# Mutating a minibinder against a streptococcal DpnD/PcfM family protein

The surface this binder covered was almost entirely helical, a stretch of a DpnD/PcfM family protein from Streptococcus where hydrophobic side chains lay among charged and polar ones. The binder, 76 residues long, met it mainly with two helices.

Target sequence (possibly one domain of the protein): MLNKNQFSELGLELGVATENLRLQVATVDLLHSFNKPENSDLVRIHLHNITDALHTNLQDVINRIDNVASKLFSEMEQLEKEEALQVAHDMYMSEEIILDANDFQEYSYGLLK

Starting binder: FNYDKNSPFGKKHRKAKNKQLEKPLKNVKKQRKDVEKKIKAAEADGDADKDELKLLKKSREFLNQKIDVVKAEMKR

The two are predicted to dock like this:
């Protein structure tokens, strides 16, 4: 189960990724507002820096989301293992109870069915 | 997305957001500084290409707006 600190770390990763992505969208919107024929030279001189920054920052966003997803998948795998162990433990304890003293004697004729 | 900006976790998130946006802001301000140096050099040179100077001034305007975009995202 995720504890408070783990929720905090996952929440911050997603929050930071979302804010970065919002900045990238706003930057693209700004470039689009200047993307007119009279600004072709202006767009050309800034395009390289904007696309390089976009690539770098989108990769950072992807990496942060991948980290969160990986941690959530790993937590679910651990919870599934813990649930399976609990079920196995409960089944074992039920067999132990059945094999207890007096219940074993009375139950053995019925249970060996 | 919406969150309580004054809660302890909300303050932690705002700090992380501002820290992440500091580098983009610094980079754009550096780009603007470099363009401003080119404008000053061109204005000091009596033979500077007028079309190039006009382009440099448009680039300064674009970078000013880009800085405003980053600052707006920091305030949001």
């Amino acid at each position: 189960m995720l504890n408070k600190n783990q929720f905090s770390e996952l929440g911050l990763e997603l929050g930071v990724a979302t804010e970065n992505l919002r900045l990238q969208v706003a930057t693209v919107d700004l470039l689009h507002s200047f993307n007119k024929p009279e600004n072709s030279d202006l767009v050309r001189i800034h395009l390289h820096n904007i696309t390089d920054a976009l690539h770098t920052n989108l990769q950072d966003v992807i990496n942060r989301i991948d980290n969160v997803a990986s941690k959530l998948f790993s937590e679910m795998e651990q919870l599934e293992k813990e649930e399976a162990l609990q079920v196995a433990h409960d089944m074992y304890m039920s067999e132990e109870i059945i094999l207890d003293a007096n219940d074993f004697q009375e139950y053995s004729y019925g249970l060996l069915k | 997305f919406n969150y309580d900006k004054n809660s302890p976790f909300g303050k932690k998130h705002r700090k992380a957001k501002n820290k992440q946006l500091e580098k983009p802001l610094k980079n754009v301000k550096k780009q603007r500084k470099d363009v401003e140096k080119k404008i000053k050099a061109a204005e000091a040179d009596g033979d500077a290409d007028k079309d190039e100077l006009k382009l440099l001034k448009k680039s300064r305007e674009f970078l000013n707006q880009k800085i405003d975009v980053v600052k707006a995202e920091m305030k949001r």

All structures and outcomes here were computed by comparing predicted interfaces, and none was measured. Each mutant was built on the current lead, meaning the best design up to that point, and judged against it. Mutated positions always belong to the binder.

## Around target Leu12 and Leu42

The first mutant had leucine in place of His13 and aspartate in place of Ala44, and the model suggested that affinity stayed about where it was. On helix 1, His13 had rested against target Gly15, while leucine also reached Leu12 and Val16. Position 44 had no steady contact in either form. The wider packing may have been offset by losses elsewhere, including the salt bridge from binder Lys17 to target Glu19. Neither mutation was kept.

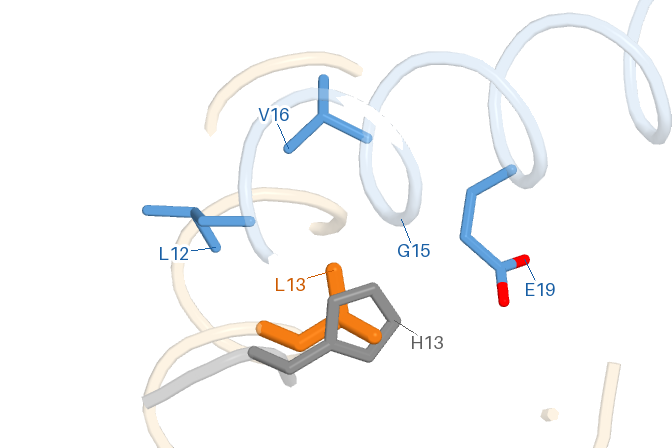
Leucine in place of His13 near target Leu12, Gly15, Val16 and Glu19, with the old side chain gray, the new one orange and the target's residues blue. Throughout, dashed lines are the polar contacts of just the one model drawn; the text goes by what most predictions agree on, which may be fewer bonds.

With isoleucine in place of Leu55, the binder was predicted to bind more weakly. Leu55, on helix 2, had nestled against target Asp41, Leu42 and Ile45, and isoleucine kept only Asp41. The two side chains are equally large and similarly greasy, but isoleucine branches closer to the backbone, so shape probably mattered here. Leucine stayed.

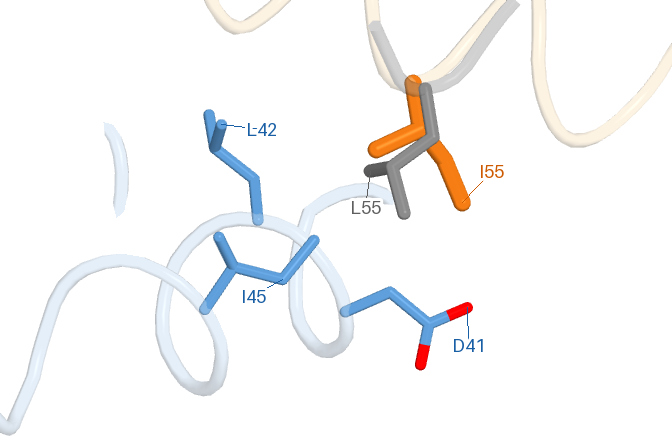
Isoleucine in place of Leu55, with target Asp41, Leu42 and Ile45.

If I had to sum up the prediction for glutamate in place of Ala16 plus asparagine in place of Leu55, it would be "worse". Glu16 made fuller contact with target Val16 than alanine had, but Asn55 only grazed Asp41 and let go of Leu42 and Ile45. A polar amide is a poor partner for those hydrocarbon side chains, which made position 55 my suspect, although the glutamate was never tested alone. Both were dropped.

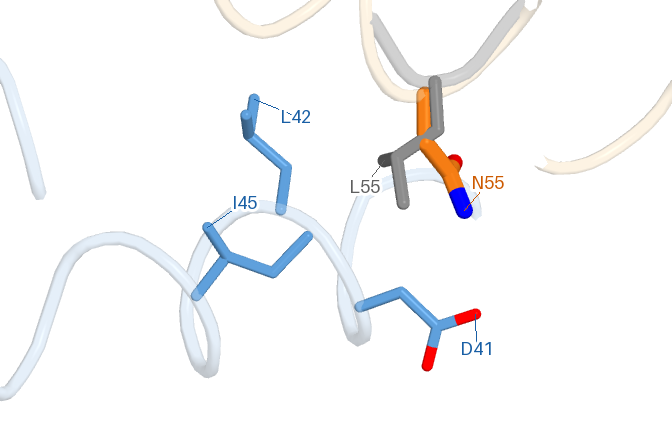
Asparagine in place of Leu55, beside target Asp41, Leu42 and Ile45.

## Target His46 and the region around Glu19

For the mutant with histidine in place of Leu63 and lysine in place of Val70, the modelled interaction suffered. These helix 2 residues had packed against target His46 and Leu23, respectively, and each replacement hardly reached its partner. Swapping hydrophobic side chains for polar ones seemed to loosen the helix at both spots, though I could not divide the blame. The lead did not change.

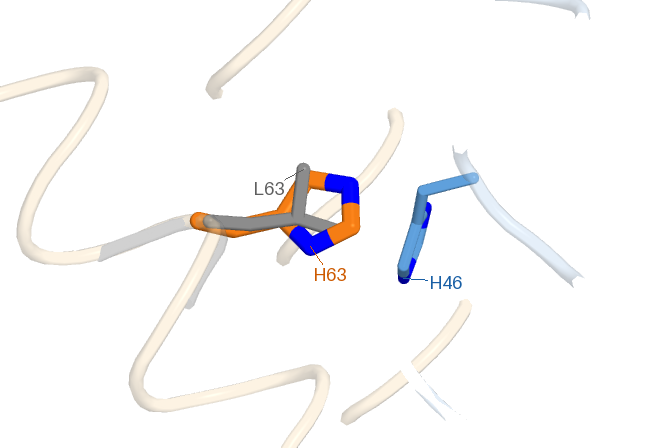
Histidine in place of Leu63, with target His46.

Next came tyrosine in place of Leu63 with aspartate in place of Glu73, which the model suggested lowered affinity. Tyrosine, like histidine, only brushed target His46. The shorter Asp73 gave up glutamate's packing on target Arg22 and Leu23, yet still left a negative charge near Glu19. Binder Phe62 also lost touch with target His46 and Ile50. Either mutation could have been responsible, and neither was retained.

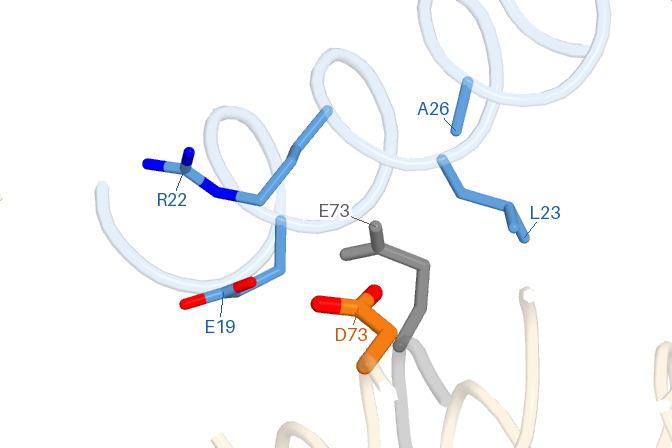
Aspartate in place of Glu73, among target Glu19, Arg22, Leu23 and Ala26.

With arginine in place of Lys17, the binder was expected to bind about as strongly as before. Lysine had both packed on target Glu19 and formed a salt bridge with it. Arginine kept the packing without the bridge, while binder His13 gained a hydrogen bond to Glu19. That bond, or simply the preserved positive charge, may have compensated. Lysine remained in the lead.

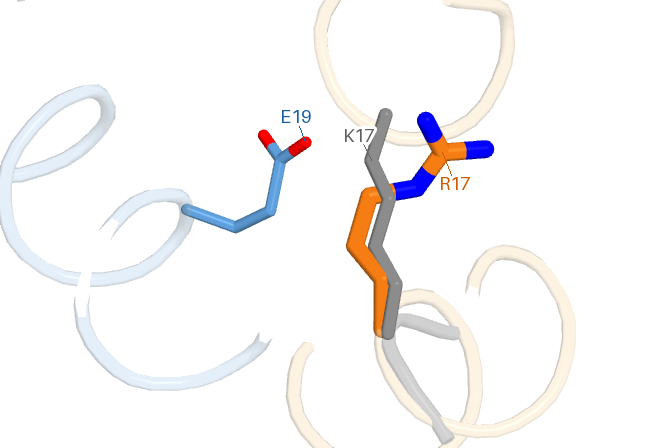
Arginine in place of Lys17, next to target Glu19.

My one-word summary of the computed result for phenylalanine in place of Lys58 with glutamine in place of Glu73 would be "worse". Phe58 traded lysine's hydrogen bond to Asn39, in a target loop, for packing on Phe34, Asn39 and Leu42. Gln73 removed the like-charge pairing with target Glu19 and hydrogen-bonded to its side chain and backbone, keeping Arg22 but losing Leu23. Much of that looked attractive, so the local contacts did not readily explain the decline. Both mutations were discarded.

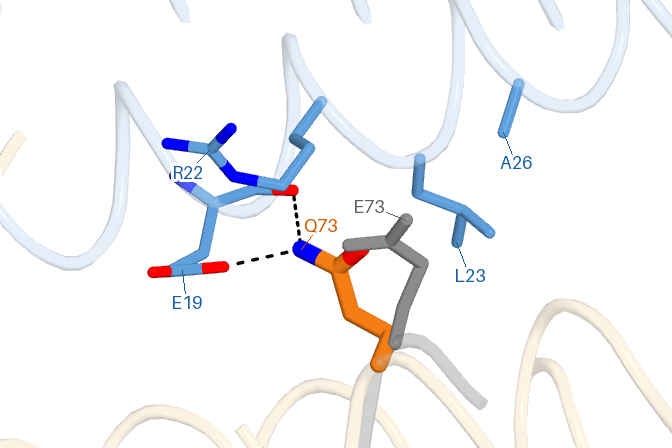
Glutamine in place of Glu73, with target Glu19, Arg22, Leu23 and Ala26.

When leucine stood in place of Lys17, the predicted interaction suffered. Leucine still leaned on target Glu19 but could not form a salt bridge. Since arginine had also lost the bridge at no clear cost, I inferred that a long, positive side chain near this acid mattered more than one exact pairing. Lys17 was kept.

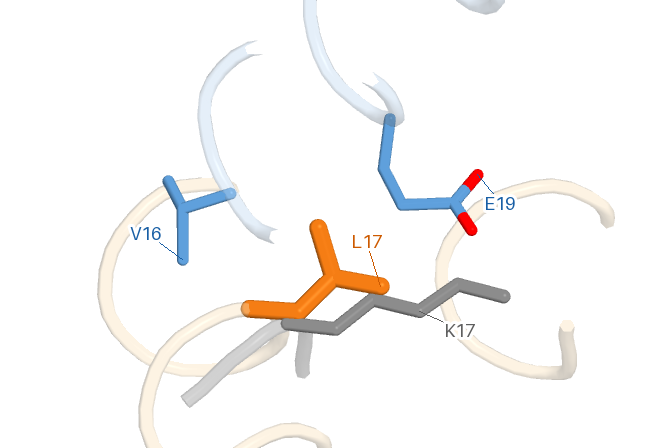
Leucine in place of Lys17, near target Val16 and Glu19.

The model suggested that lysine in place of Glu73 left affinity roughly unchanged. Lysine preserved the packing on target Arg22 and Leu23 and ended the repulsion with Glu19, although it brought a positive charge alongside Arg22. Of the replacements tried here, only this one held on to Leu23, so reach may have counted for more than charge. The lead kept its glutamate.

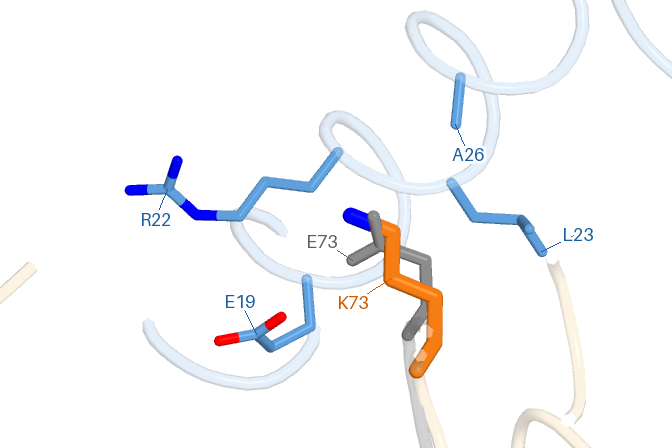
Lysine in place of Glu73, facing target Glu19, Arg22, Leu23 and Ala26.

With histidine in place of Phe1, predicted binding was about as strong as before. In the binder's N-terminal loop, phenylalanine had lain against target Gly15 and Thr18, whereas histidine only skimmed Thr18 and Arg22. Either this terminal contact contributed little, or new packing by binder His13 and Ala16 made up for it. The mutation was not carried forward.

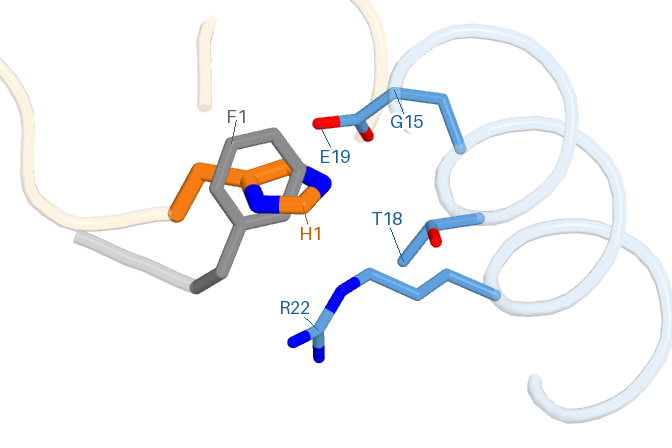
Histidine in place of Phe1, with target Gly15, Thr18, Glu19 and Arg22.

## Target Val16 and the Leu30 to Ile50 face

In a word, the prediction for valine in place of Gln20 together with glutamate in place of Lys50 was "better". Val20, on helix 1, touched the same target residues as glutamine had, Val16 and Asn20, while position 50 made no steady contact before or after. Binder His13 gained packing on target Leu12, and binder Gln31 on target Asn49. A compact hydrophobic group plausibly suited Val16, but the charge reversal at position 50 could have helped indirectly. This mutant became the current lead, carrying both mutations.

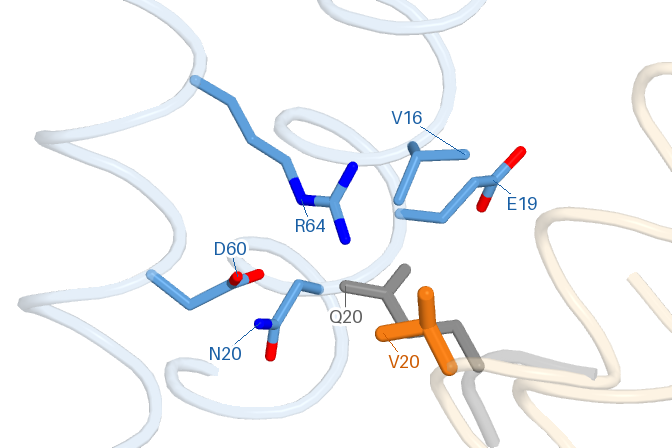
Valine in place of Gln20, with target Val16, Glu19, Asn20, Asp60 and Arg64.

For the mutant with glutamate in place of Ser59 and isoleucine in place of Phe62, the modelled interaction suffered badly. Ser59 had hydrogen-bonded to target His46, and the Phe62 ring had sat among Leu30, Phe34, His46 and Ile50. The mutant could not be placed on the target with confidence, so there were no new contacts to interpret. Losing the broad ring, or crowding His46 with a larger charged residue, could each have disrupted docking. The lead stood.

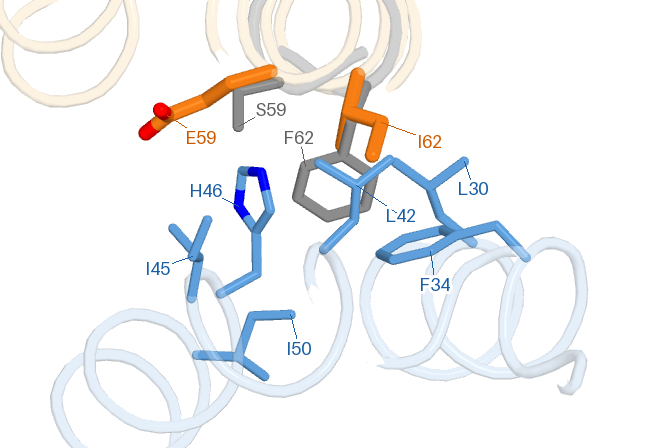
Isoleucine in place of Phe62 and glutamate in place of Ser59, with target Leu30, Phe34, Leu42, Ile45, His46 and Ile50.

With glycine in place of Phe9 and lysine in place of Arg76, the model suggested far lower affinity. Phe9, on helix 1, had covered target Ser8, Gly11 and Leu12, and the C-terminal Arg76 had packed on target Arg22 despite their like charges. Neither replacement held a steady contact. A target glycine leaves room for a ring to lie close to the helix, so I suspected the loss of Phe9, but no mutant isolated it. Both original residues stayed.

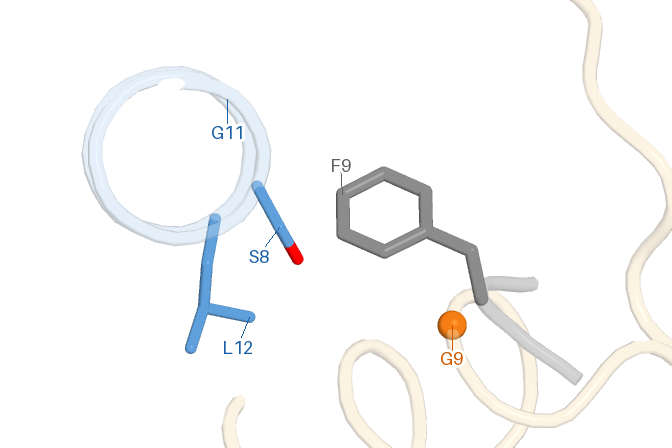
Glycine in place of Phe9, opposite target Ser8, Gly11 and Leu12.

Given tyrosine in place of Leu55 and asparagine in place of Lys58, the binder was predicted to bind much more weakly. Tyrosine retained target Asp41 and Ile45 but missed Leu42. Lys58 had also packed on Leu42 in this lead, and the shorter asparagine scarcely reached it. Together the mutations largely uncovered that hydrophobic residue, a likely reason for the drop, and they were set aside.

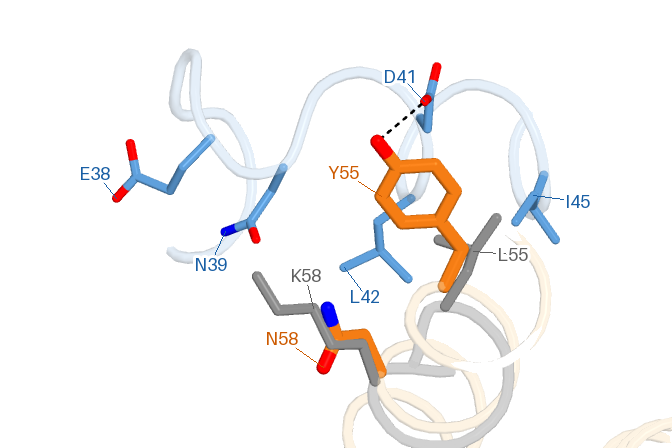
Tyrosine in place of Leu55 and asparagine in place of Lys58, with target Glu38, Asn39, Asp41, Leu42 and Ile45.

For glycine in place of Leu55, I would sum up the prediction as "far worse". With no side chain, the position lost target Asp41, Leu42 and Ile45, and binder Lys58 slipped off Leu42 too. Glycine may also have destabilized the helix. Every replacement for Leu55 had now lost Leu42, which suggested that covering it was a large part of the job. Leucine again stayed.

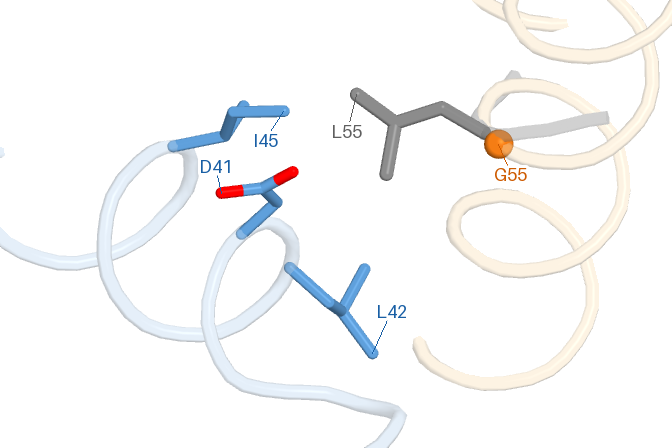
Glycine in place of Leu55, across from target Asp41, Leu42 and Ile45.

## Beside target Gly15 and Leu30

Leucine in place of His13 then came up on its own, and the computed interaction suffered. In this lead, histidine had packed on target Leu12, Gly15 and Glu19 and hydrogen-bonded to the Gly15 backbone. Leucine added Val16 but lost Glu19 and the hydrogen bond. The same swap had been neutral alongside Asp44 in the starting design, perhaps because histidine had less to lose there. His13 was retained.

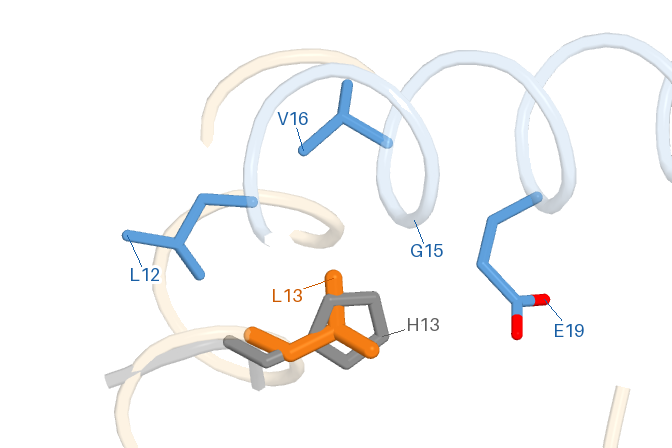
Leucine in place of His13, with target Leu12, Gly15, Val16 and Glu19.

The model suggested that histidine in place of Lys66 raised affinity. Both side chains, on helix 2, packed against target Leu30, and in the mutant binder Phe62 also reached target Leu42. A flat, mostly uncharged ring may have suited this hydrophobic area better than a flexible, charged lysine, though the contacts only hinted at a reason. This mutant became the current lead.

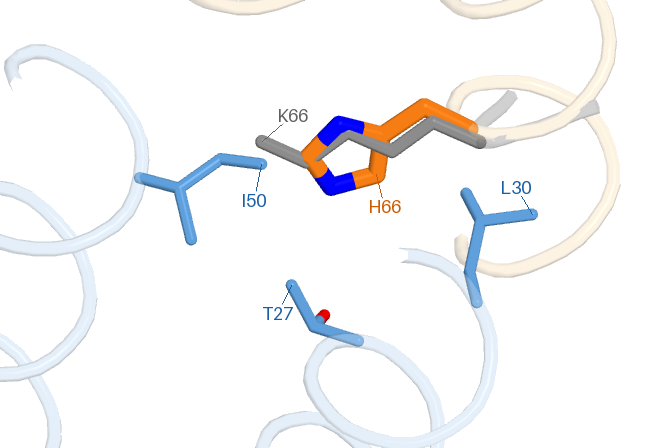
Histidine in place of Lys66, with target Thr27, Leu30 and Ile50.

## What the target asked of a binder

The best design overall carried valine in place of Gln20, glutamate in place of Lys50 and histidine in place of Lys66. Its interface was confidently modelled, and it was predicted to bind far better than the start.

Final binder: FNYDKNSPFGKKHRKAKNKVLEKPLKNVKKQRKDVEKKIKAAEADGDADEDELKLLKKSREFLNQHIDVVKAEMKR

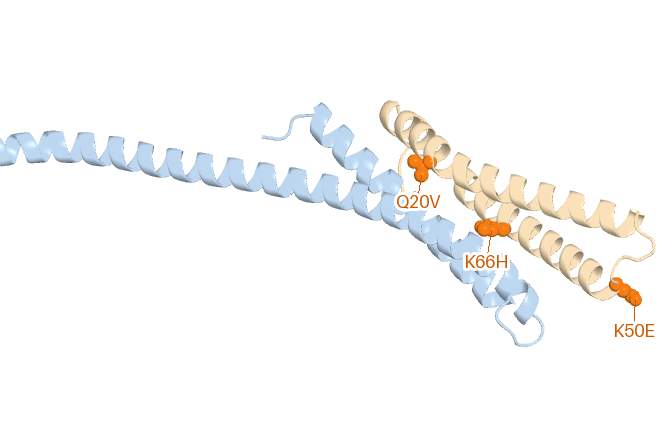
The whole final complex, with the target pale blue, the binder pale orange and the side chains that differ from the start as orange spheres.

The predictions favored close hydrophobic packing along helix 2. The clearest case was leucine at binder position 55, against target Asp41, Leu42 and Ile45. Histidine was preferred to lysine at 66, beside target Leu30. Evidence from paired mutations also supported a broad aromatic ring at 62 for the patch around target Leu30, Phe34 and Ile50, a small hydrogen-bonding serine at 59 and leucine at 63 for His46, and valine at 70 for Leu23.

On helix 1, the predictions favored histidine at 13 by target Gly15 and a long, positive residue at 17 by Glu19. Phenylalanine at 9 over target Gly11 and Leu12, and valine at 20 against Val16, were supported only through paired mutations. Position 73 accepted either charge on a side chain long enough to reach target Arg22 and Leu23, and position 1 tolerated histidine.

The changes to avoid, by these predictions, were reshaping or removing Leu55, putting leucine at 17 or, in the improved binder, at 13, and stripping packing from the target's hydrophobic residues, Leu42 most consistently.